Biochemist: Which surface of the target does this minibinder cover? The target is a DUF2283 domain-containing protein from Candidatus Bathyarchaeota.

Target: MVTTSLLNLKLERLLPEVQKLAGVKLPKDVTEISLEPDLNLLHIRFRKPVKAELGEPLHPKIHLFRERETGEIVAVDILDPEEMLSAAH

Starting binder: MTEFERELRIAKIRRDRHGGMRIEFPSVILEVKPSKKGKPRVRLSSDDPELLMRMVEGALEFVKENFQ

Modelled complex:
């Protein structure tokens, strides 16, 4: 896979791979997508920011965020998402 | 014409003096800001997740065409 910028990401291909690697089912509704090129980071938010979010490093490149009281998934950070797609089978 | 392109025609576009851009569609906000490496920081947000997902590809292509 050629190295591509974050601007070329295909979320419909990426999110299933993230679920597979992290072993979780992500919410369907996406309310925010943020690209941080200095960190090669993709941030995806599913619910509005909450005061008490807990981060979980489910994979070296995938950090999940849950609301503390409910355990509901509210966001995910994905490092090097283009590398993740190039490795997918 | 994509939904993003159609919505862009009625969007409010603001540029700041630091090279950033904020595009406000009726239910979607696209923000573009410069970063240290010259690649843009991009944020696309909406209270309407189905619309956001339909606009993602167009928004990223717009940023690629205008900020790279």
């Amino acid at each position: 896979m050629v190295t591509t910028s974050l601007l070329n990401l295909k979320l419909e291909r990426l999110l299933p791979e993230v679920q597979k690697l992290a072993g979780v089912k992500l919410p369907k509704d996406v309310t925010e997508i943020s690209l941080e090129p200095d960190l090669n980071l993709l941030h995806i938010r599913f619910r509005k920011p909450v005061k008490a979010e807990l981060g979980e490093p489910l994979h070296p490149k995938i950090h999940l965020f849950r609301e503390r009281e409910t355990g509901e998934i509210v966001a995910v950070d994905i490092l090097d998402p283009e590398e993740m797609l190039s490795a997918a089978h | 014409m994509t939904e993003f392109e159609r919505e862009l025609r009625i969007a409010k576009i603001r540029r700041d003096r630091h090279g950033g851009m904020r595009i406000e569609f009726p239910s979607v906000i696209l923000e573009v800001k410069p970063s240290k490496k010259g690649k843009p920081r991009v944020r696309l947000s909406s209270d309407d997740p189905e619309l956001l997902m339909r606009m993602v590809e167009g928004a990223l292509e717009f940023v690629k065409e205008n900020f790279q």

Structural biologist: It covers an acidic strand and a neighbouring hydrophobic patch. The binder's fourth strand pairs with target Thr31, Ile33 and Leu35, while its second helix lies against target Leu7 and Leu11. All structures and binding effects here are computed, not measured. Each trial mutates the parent, meaning the best binder so far.

Biochemist: Suppose I claim that Arg43Trp/Ser46Ala binds better than the parent. Do you agree?

Structural biologist: I disagree; it is predicted to bind worse. On the binder's strand, tryptophan replaces a salt bridge to target Glu32 with a hydrogen bond, and binder Ser45 loses touch with that glutamate. Alanine keeps the backbone bond to target Thr31. Either mutation could be responsible.

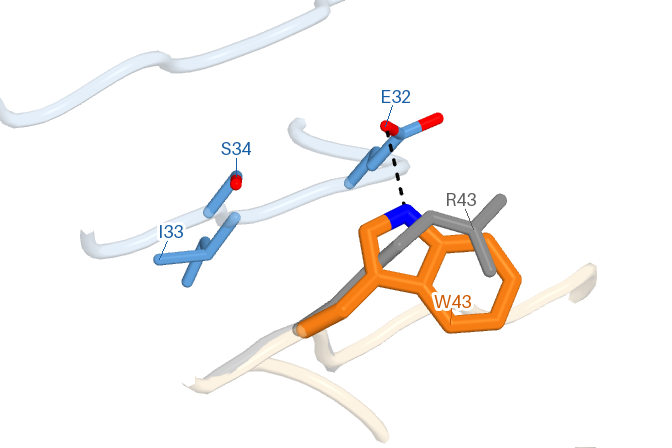
Arg43Trp near target Glu32, Ile33 and Ser34, with the old side chain gray, the new one orange and target residues blue. The close-ups each come from a single predicted structure, whose polar contacts are dashed; a bond that most other predictions lack is treated as absent in the text.

Biochemist: Judge Ser46Arg/Pro49Lys: does binding drop?

Structural biologist: Yes, predicted binding drops sharply. In the parent, Ser46 pairs with target Thr31, and Pro49, in the helix, rests on target Asp29. The variant cannot be placed reliably on the target, so its contacts offer no explanation.

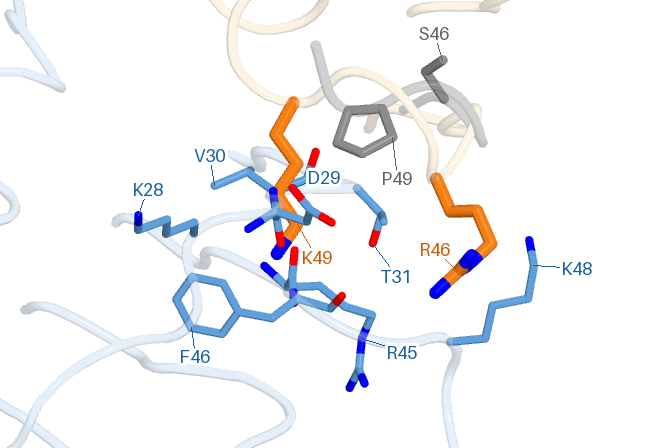
Ser46Arg/Pro49Lys laid onto the parent's pose, near target Asp29, Val30 and Thr31.

Biochemist: Does Lys37Ser/Lys64Glu make the association less stable?

Structural biologist: No, modelled stability is about the same. The serine, in a loop, adds a hydrogen bond to target Asp38. The glutamate still touches target Leu7 but loses lysine's hydrogen bond to target Asn8, and binder Glu57 loses its salt bridge to target Lys10. Gains and losses may cancel; the parent stays.

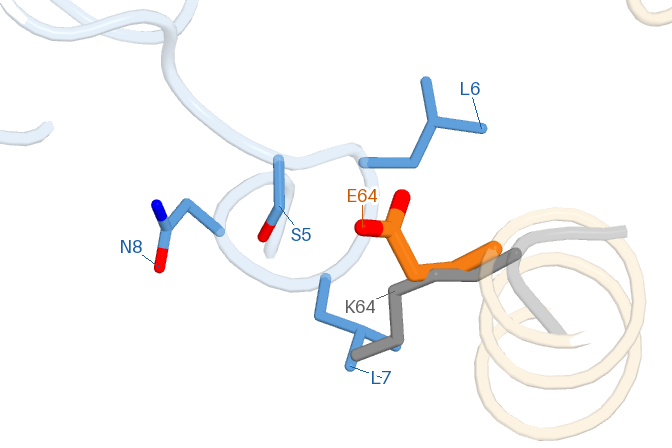
Lys64Glu beside target Leu7 and Asn8.

Biochemist: Should I prioritize Leu52Ile/Lys64Glu when choosing binders to make?

Structural biologist: No, predicted binding falls. Helix position 52 keeps target Ile33 but trades target Thr31 for Val30 and Glu32, while the new glutamate lies along target residues 5 to 7. Lys64Glu is tolerated in the previous trial, so I suspect isoleucine, whose branching near the backbone suits helices less well.

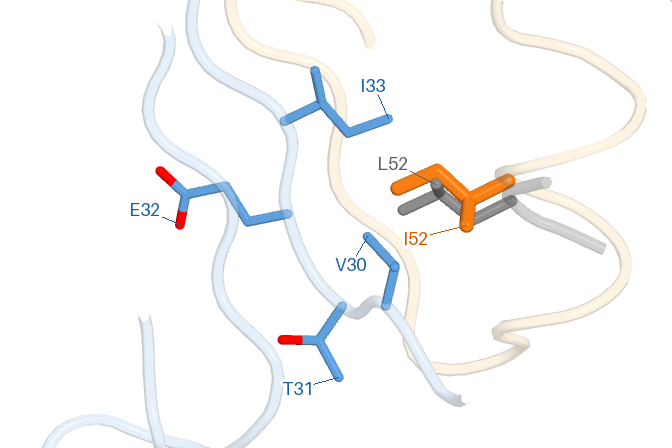
Leu52Ile beside target Val30 through Ile33.

Biochemist: My claim is that Val42Ala/Lys64Ile beats the parent. Agreed?

Structural biologist: No, it is expected to bind worse. Alanine keeps the strand's backbone bond to target Leu35 but no longer nestles against it, probably being too short. Isoleucine gives up the hydrogen bond to target Asn8, and salt bridges to target Glu36 and Lys10 also disappear.

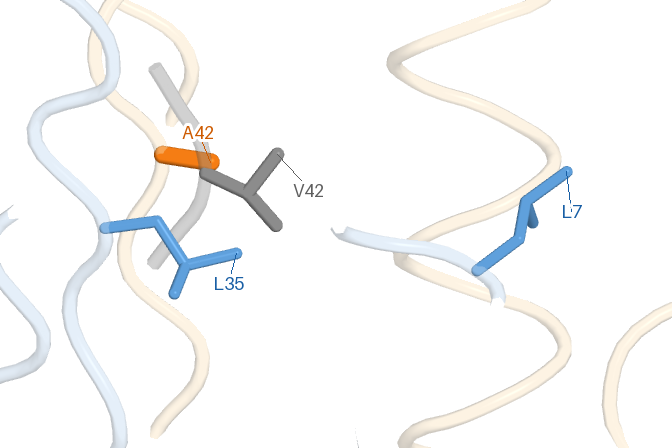
Val42Ala with target Leu7 and Leu35.

Biochemist: Does binding drop with Lys39Arg/Val42Ile?

Structural biologist: No, it holds steady in the prediction. Both strand mutations preserve their chemistry and contacts: arginine lies on target Pro37, and isoleucine keeps both the packing and the backbone bond with target Leu35. Neither is carried forward.

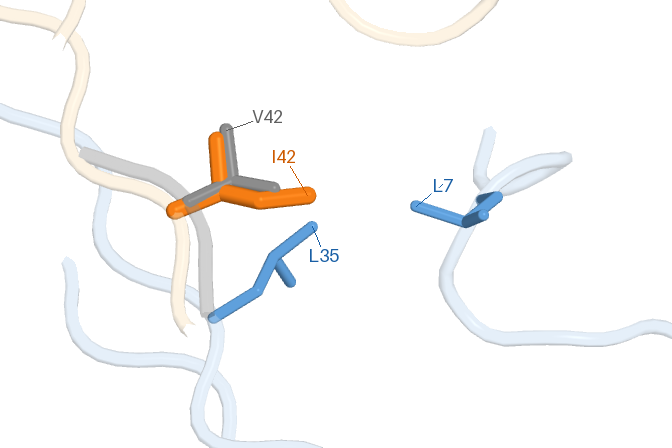
Val42Ile with target Leu7 and Leu35.

Biochemist: Does Lys39Gly/Leu44Ile destabilize the complex?

Structural biologist: No, computed stability is about equal, so the parent stays. Glycine all but loses target Pro37, suggesting that lysine's contact there is dispensable. Isoleucine keeps the strand's hydrogen bond to target Ile33, which uses only backbone atoms.

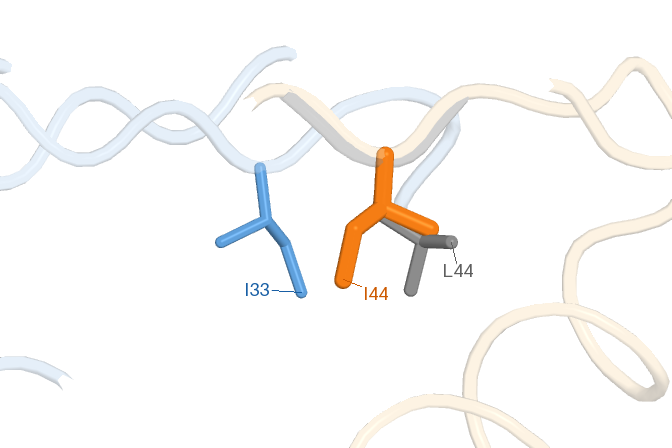
Leu44Ile beside target Ile33.

Biochemist: Does Arg43Met/Gln68Ser deserve priority?

Structural biologist: Not particularly; predicted binding is essentially unchanged, and the parent stands. Methionine lies against target Glu32 without arginine's salt bridge, and the binder's terminal residue lets go of target Leu7. Neither lost interaction seems essential.

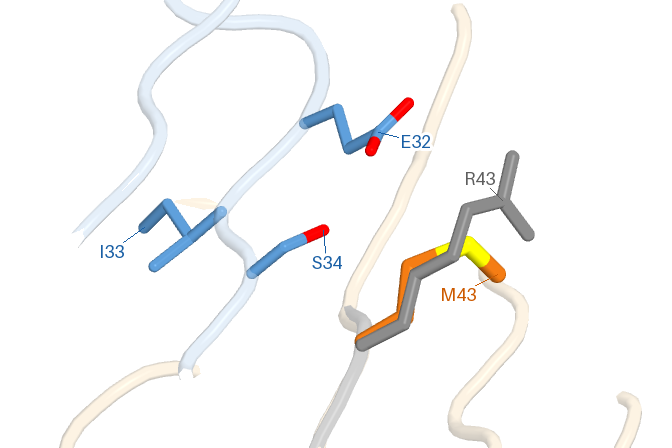
Arg43Met near target Glu32, Ile33 and Ser34.

Biochemist: Ser35Arg/Val56Ile is a better binder than the parent: agree or disagree?

Structural biologist: Disagree; modelled binding is worse. Arginine, on the third strand, gains a salt bridge to target Asp38, which serine only grazes. Isoleucine retains target Leu11 and Ile33, but its helix neighbours Leu52 and Glu57 lose target Ile33 and Lys10, respectively. The added bulk may nudge the helix.

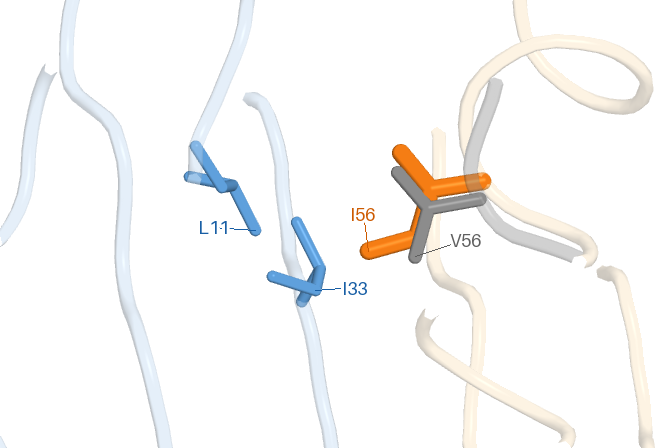
Val56Ile with target Leu11 and Ile33.

Biochemist: Judge Leu60Pro/Lys64Met: does binding drop?

Structural biologist: Yes, it is predicted to drop. Both helix positions lose their hold on target Leu7, and the hydrogen bond to target Asn8 goes too. Proline lacks the backbone hydrogen a helix needs, so it plausibly distorts this stretch.

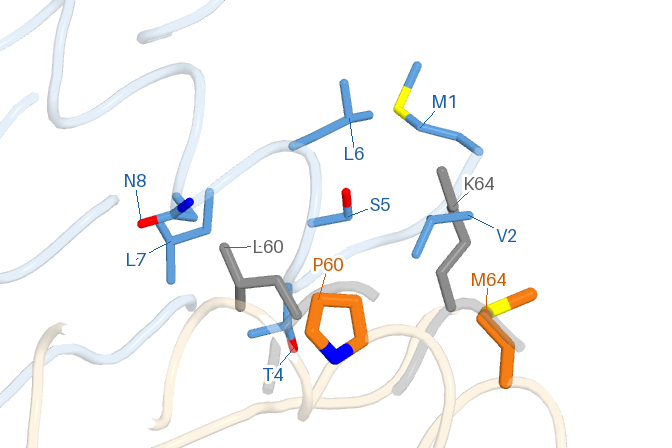
Leu60Pro/Lys64Met near target Leu6, Leu7 and Asn8.

Biochemist: Does Lys39Arg/Glu57Asp make the association less stable?

Structural biologist: No, the modelled association becomes more stable, and this is the new parent. Arginine still rests on target Pro37 and adds a hydrogen bond to its backbone. The shorter aspartate keeps the salt bridge to target Lys10, despite sitting near the like-charged target Glu12. The new bond may help, but Lys39Arg brings no gain alongside Val42Ile, so credit belongs to the pair.

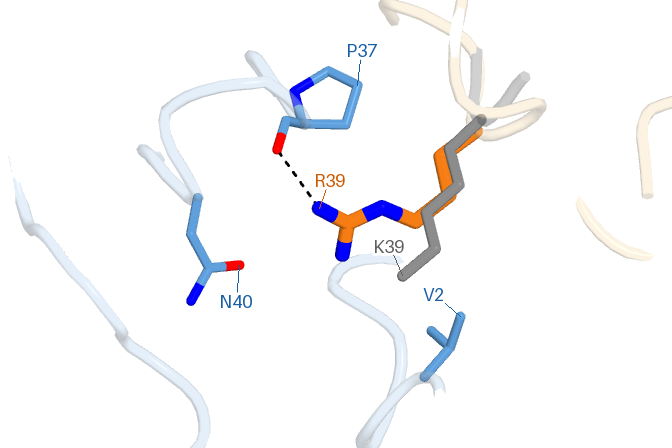
Lys39Arg near target Val2, Pro37 and Asn40.

Biochemist: Should I prioritize Val42Trp/Arg43Tyr?

Structural biologist: No, predicted binding falls steeply. Tryptophan spreads beyond target Leu35 to Ile33 and Ser34, while tyrosine abandons target Glu32 for Ser34. The helix also loses its polar links to target Lys10 and Asn8. Two adjacent aromatic residues may be too bulky for the paired strands.

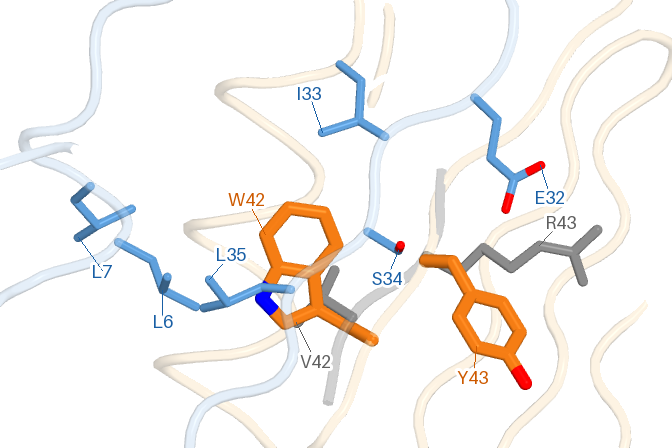
Val42Trp/Arg43Tyr beside target Glu32 through Leu35.

Biochemist: Say I claim that Lys37Asp/Leu52Phe improves on the parent. Do you agree?

Structural biologist: I disagree; computed binding is worse. Where lysine only brushes target Asp38, aspartate brings a like charge close. Phenylalanine adds target Val30 and Glu32 to leucine's contacts, but binder Val56 loses target Ile33. Repulsion, crowding or both could explain it.

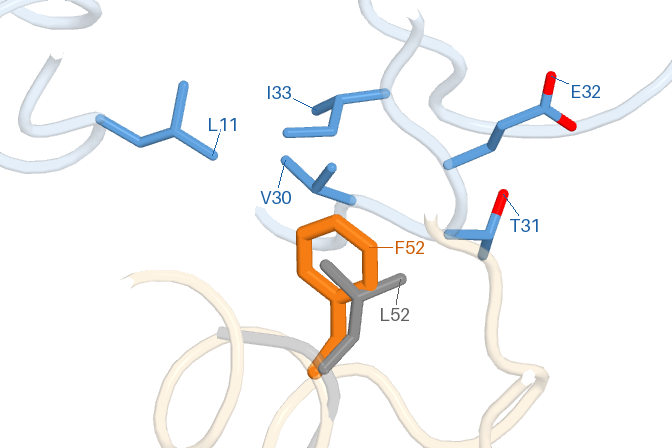
Leu52Phe near target Leu11 and Val30 through Ile33.

Biochemist: Does binding drop with Ser35Thr/Leu44Ile?

Structural biologist: No, predicted binding climbs, and this becomes the parent. Threonine, like serine, only skims target Pro37 and Asp38, and isoleucine keeps the backbone bond to target Ile33. Binder Leu52 gains target Val30, while binder Arg41 loses target Pro37. These contacts explain little. Both new residues favor strands and might steady the sheet, though Leu44Ile gives no gain alongside Lys39Gly.

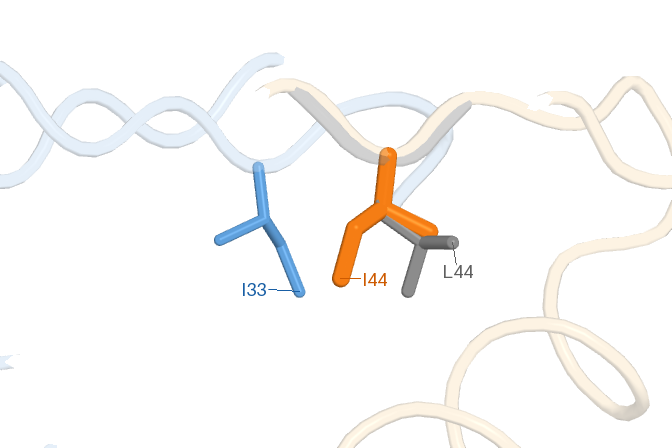
Leu44Ile next to target Ile33.

Biochemist: Does Leu52Phe/Met53Phe destabilize the complex?

Structural biologist: Yes, it is predicted to be far less stable. Position 52 adds target Glu32, and position 53 keeps target Leu11 and Val30. Farther along the binder's helix, however, Val56 loses target Ile33 and Leu60 loses target Leu7. The rings may prop the helix away from the hydrophobic patch.

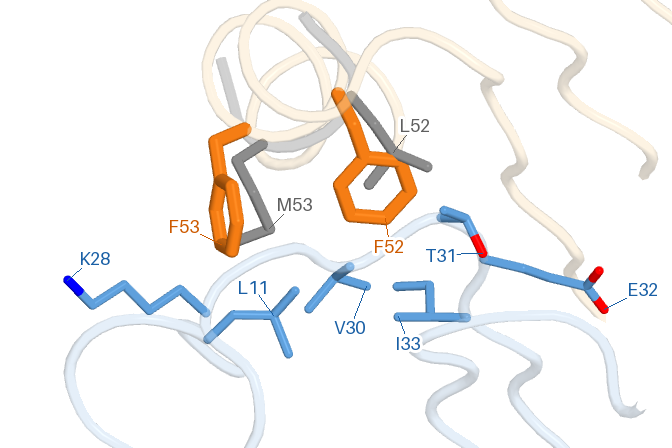
Leu52Phe/Met53Phe with target Leu11, Val30 and Ile33.

Biochemist: Would you prioritize Arg39Lys/Arg41Glu?

Structural biologist: No, expected binding falls a long way. Lysine still touches target Pro37, but reversing the charge at strand position 41 removes the salt bridge to target Glu36 and puts an acid near target Asp38. That mismatch is the likelier cause, though the mutations are not tested separately.

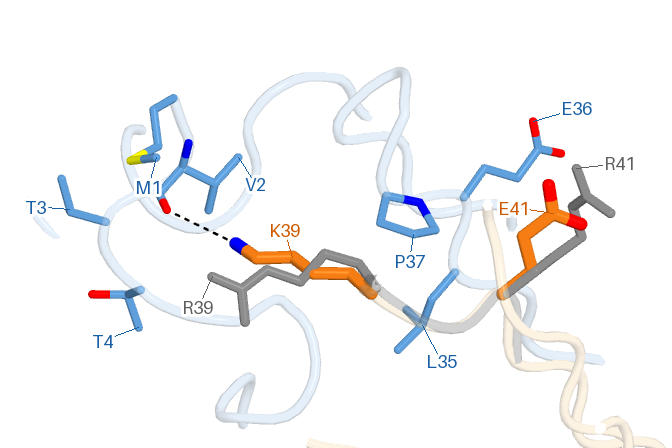
Arg39Lys/Arg41Glu near target Leu35, Glu36 and Pro37.

Biochemist: Pro40Asp/Arg43Met binds better than the parent: agree or disagree?

Structural biologist: Disagree; it is predicted to bind far worse. Methionine again forfeits the salt bridge to target Glu32, but its earlier tolerance points toward Pro40Asp. Like proline, aspartate hardly reaches target Leu35 and Pro37, so contacts don't account for the loss. It may disturb the strand or, with arginine gone, leave it too negative.

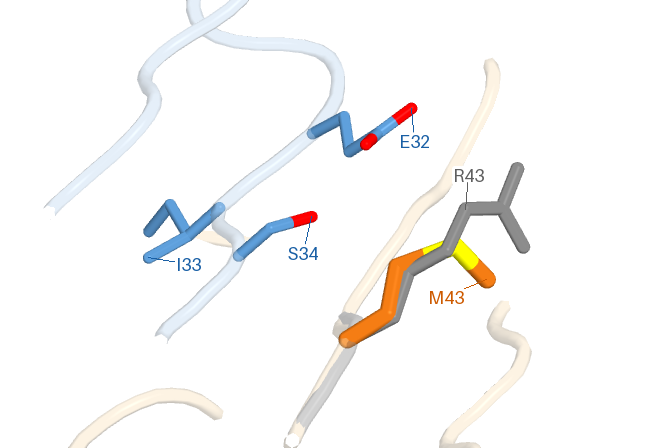
Arg43Met beside target Glu32, Ile33 and Ser34.

Biochemist: Judge Ser27Lys/Asp57Glu: does binding drop?

Structural biologist: No, modelled binding holds steady, and the parent stays. Loop position 27 makes no lasting target contact with either residue. Both acids at position 57 reach target Lys10, suggesting that their length matters little.

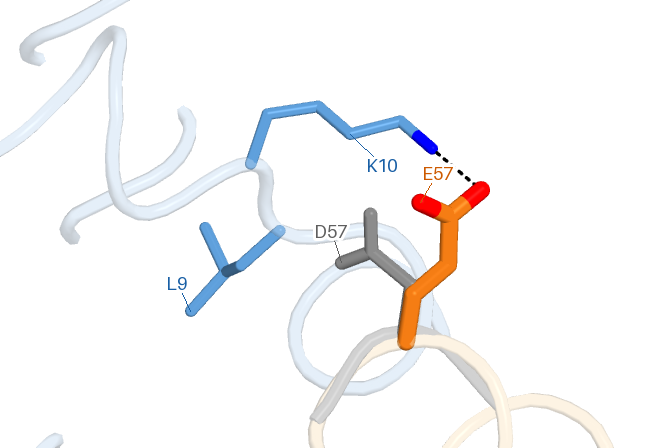
Asp57Glu beside target Leu9 and Lys10.

Biochemist: Which design is best overall?

Structural biologist: Ser35Thr/Lys39Arg/Leu44Ile/Glu57Asp. It is predicted to bind far better than the starting design, with a confidently modelled interface.

Its sequence is: MTEFERELRIAKIRRDRHGGMRIEFPSVILEVKPTKKGRPRVRISSDDPELLMRMVDGALEFVKENFQ

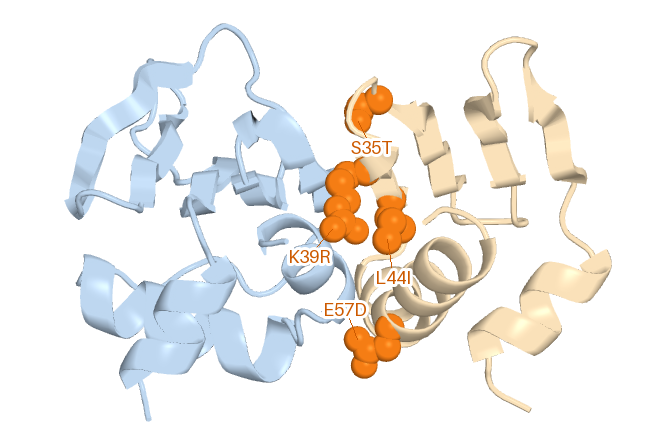
The final complex, with the target pale blue, the binder pale orange and side chains that differ from the start as orange spheres.

Biochemist: So what does this target want from a binder?

Structural biologist: The predictions favor a positively charged strand whose positions 42, 44 and 46 pair with target Leu35, Ile33 and Thr31. Valine or isoleucine suits binder position 42, and arginine suits 41, opposite target Glu36, while 43 can tolerate methionine in place of arginine. The binder's gains come in pairs: Arg39 with Asp57, and Thr35 with Ile44.

On the binder's helix, they favor Leu52, Met53, Val56 and Leu60 covering target Val30, Ile33, Leu11 and Leu7, with an acid at 57 facing target Lys10. Since every trial combines mutations, the cautions are inferences: avoid acids at binder positions 37, 40 and 41, aromatic rings at 42, 43, 52 and 53, alanine at 42, isoleucine at 52 or 56, and proline at 60.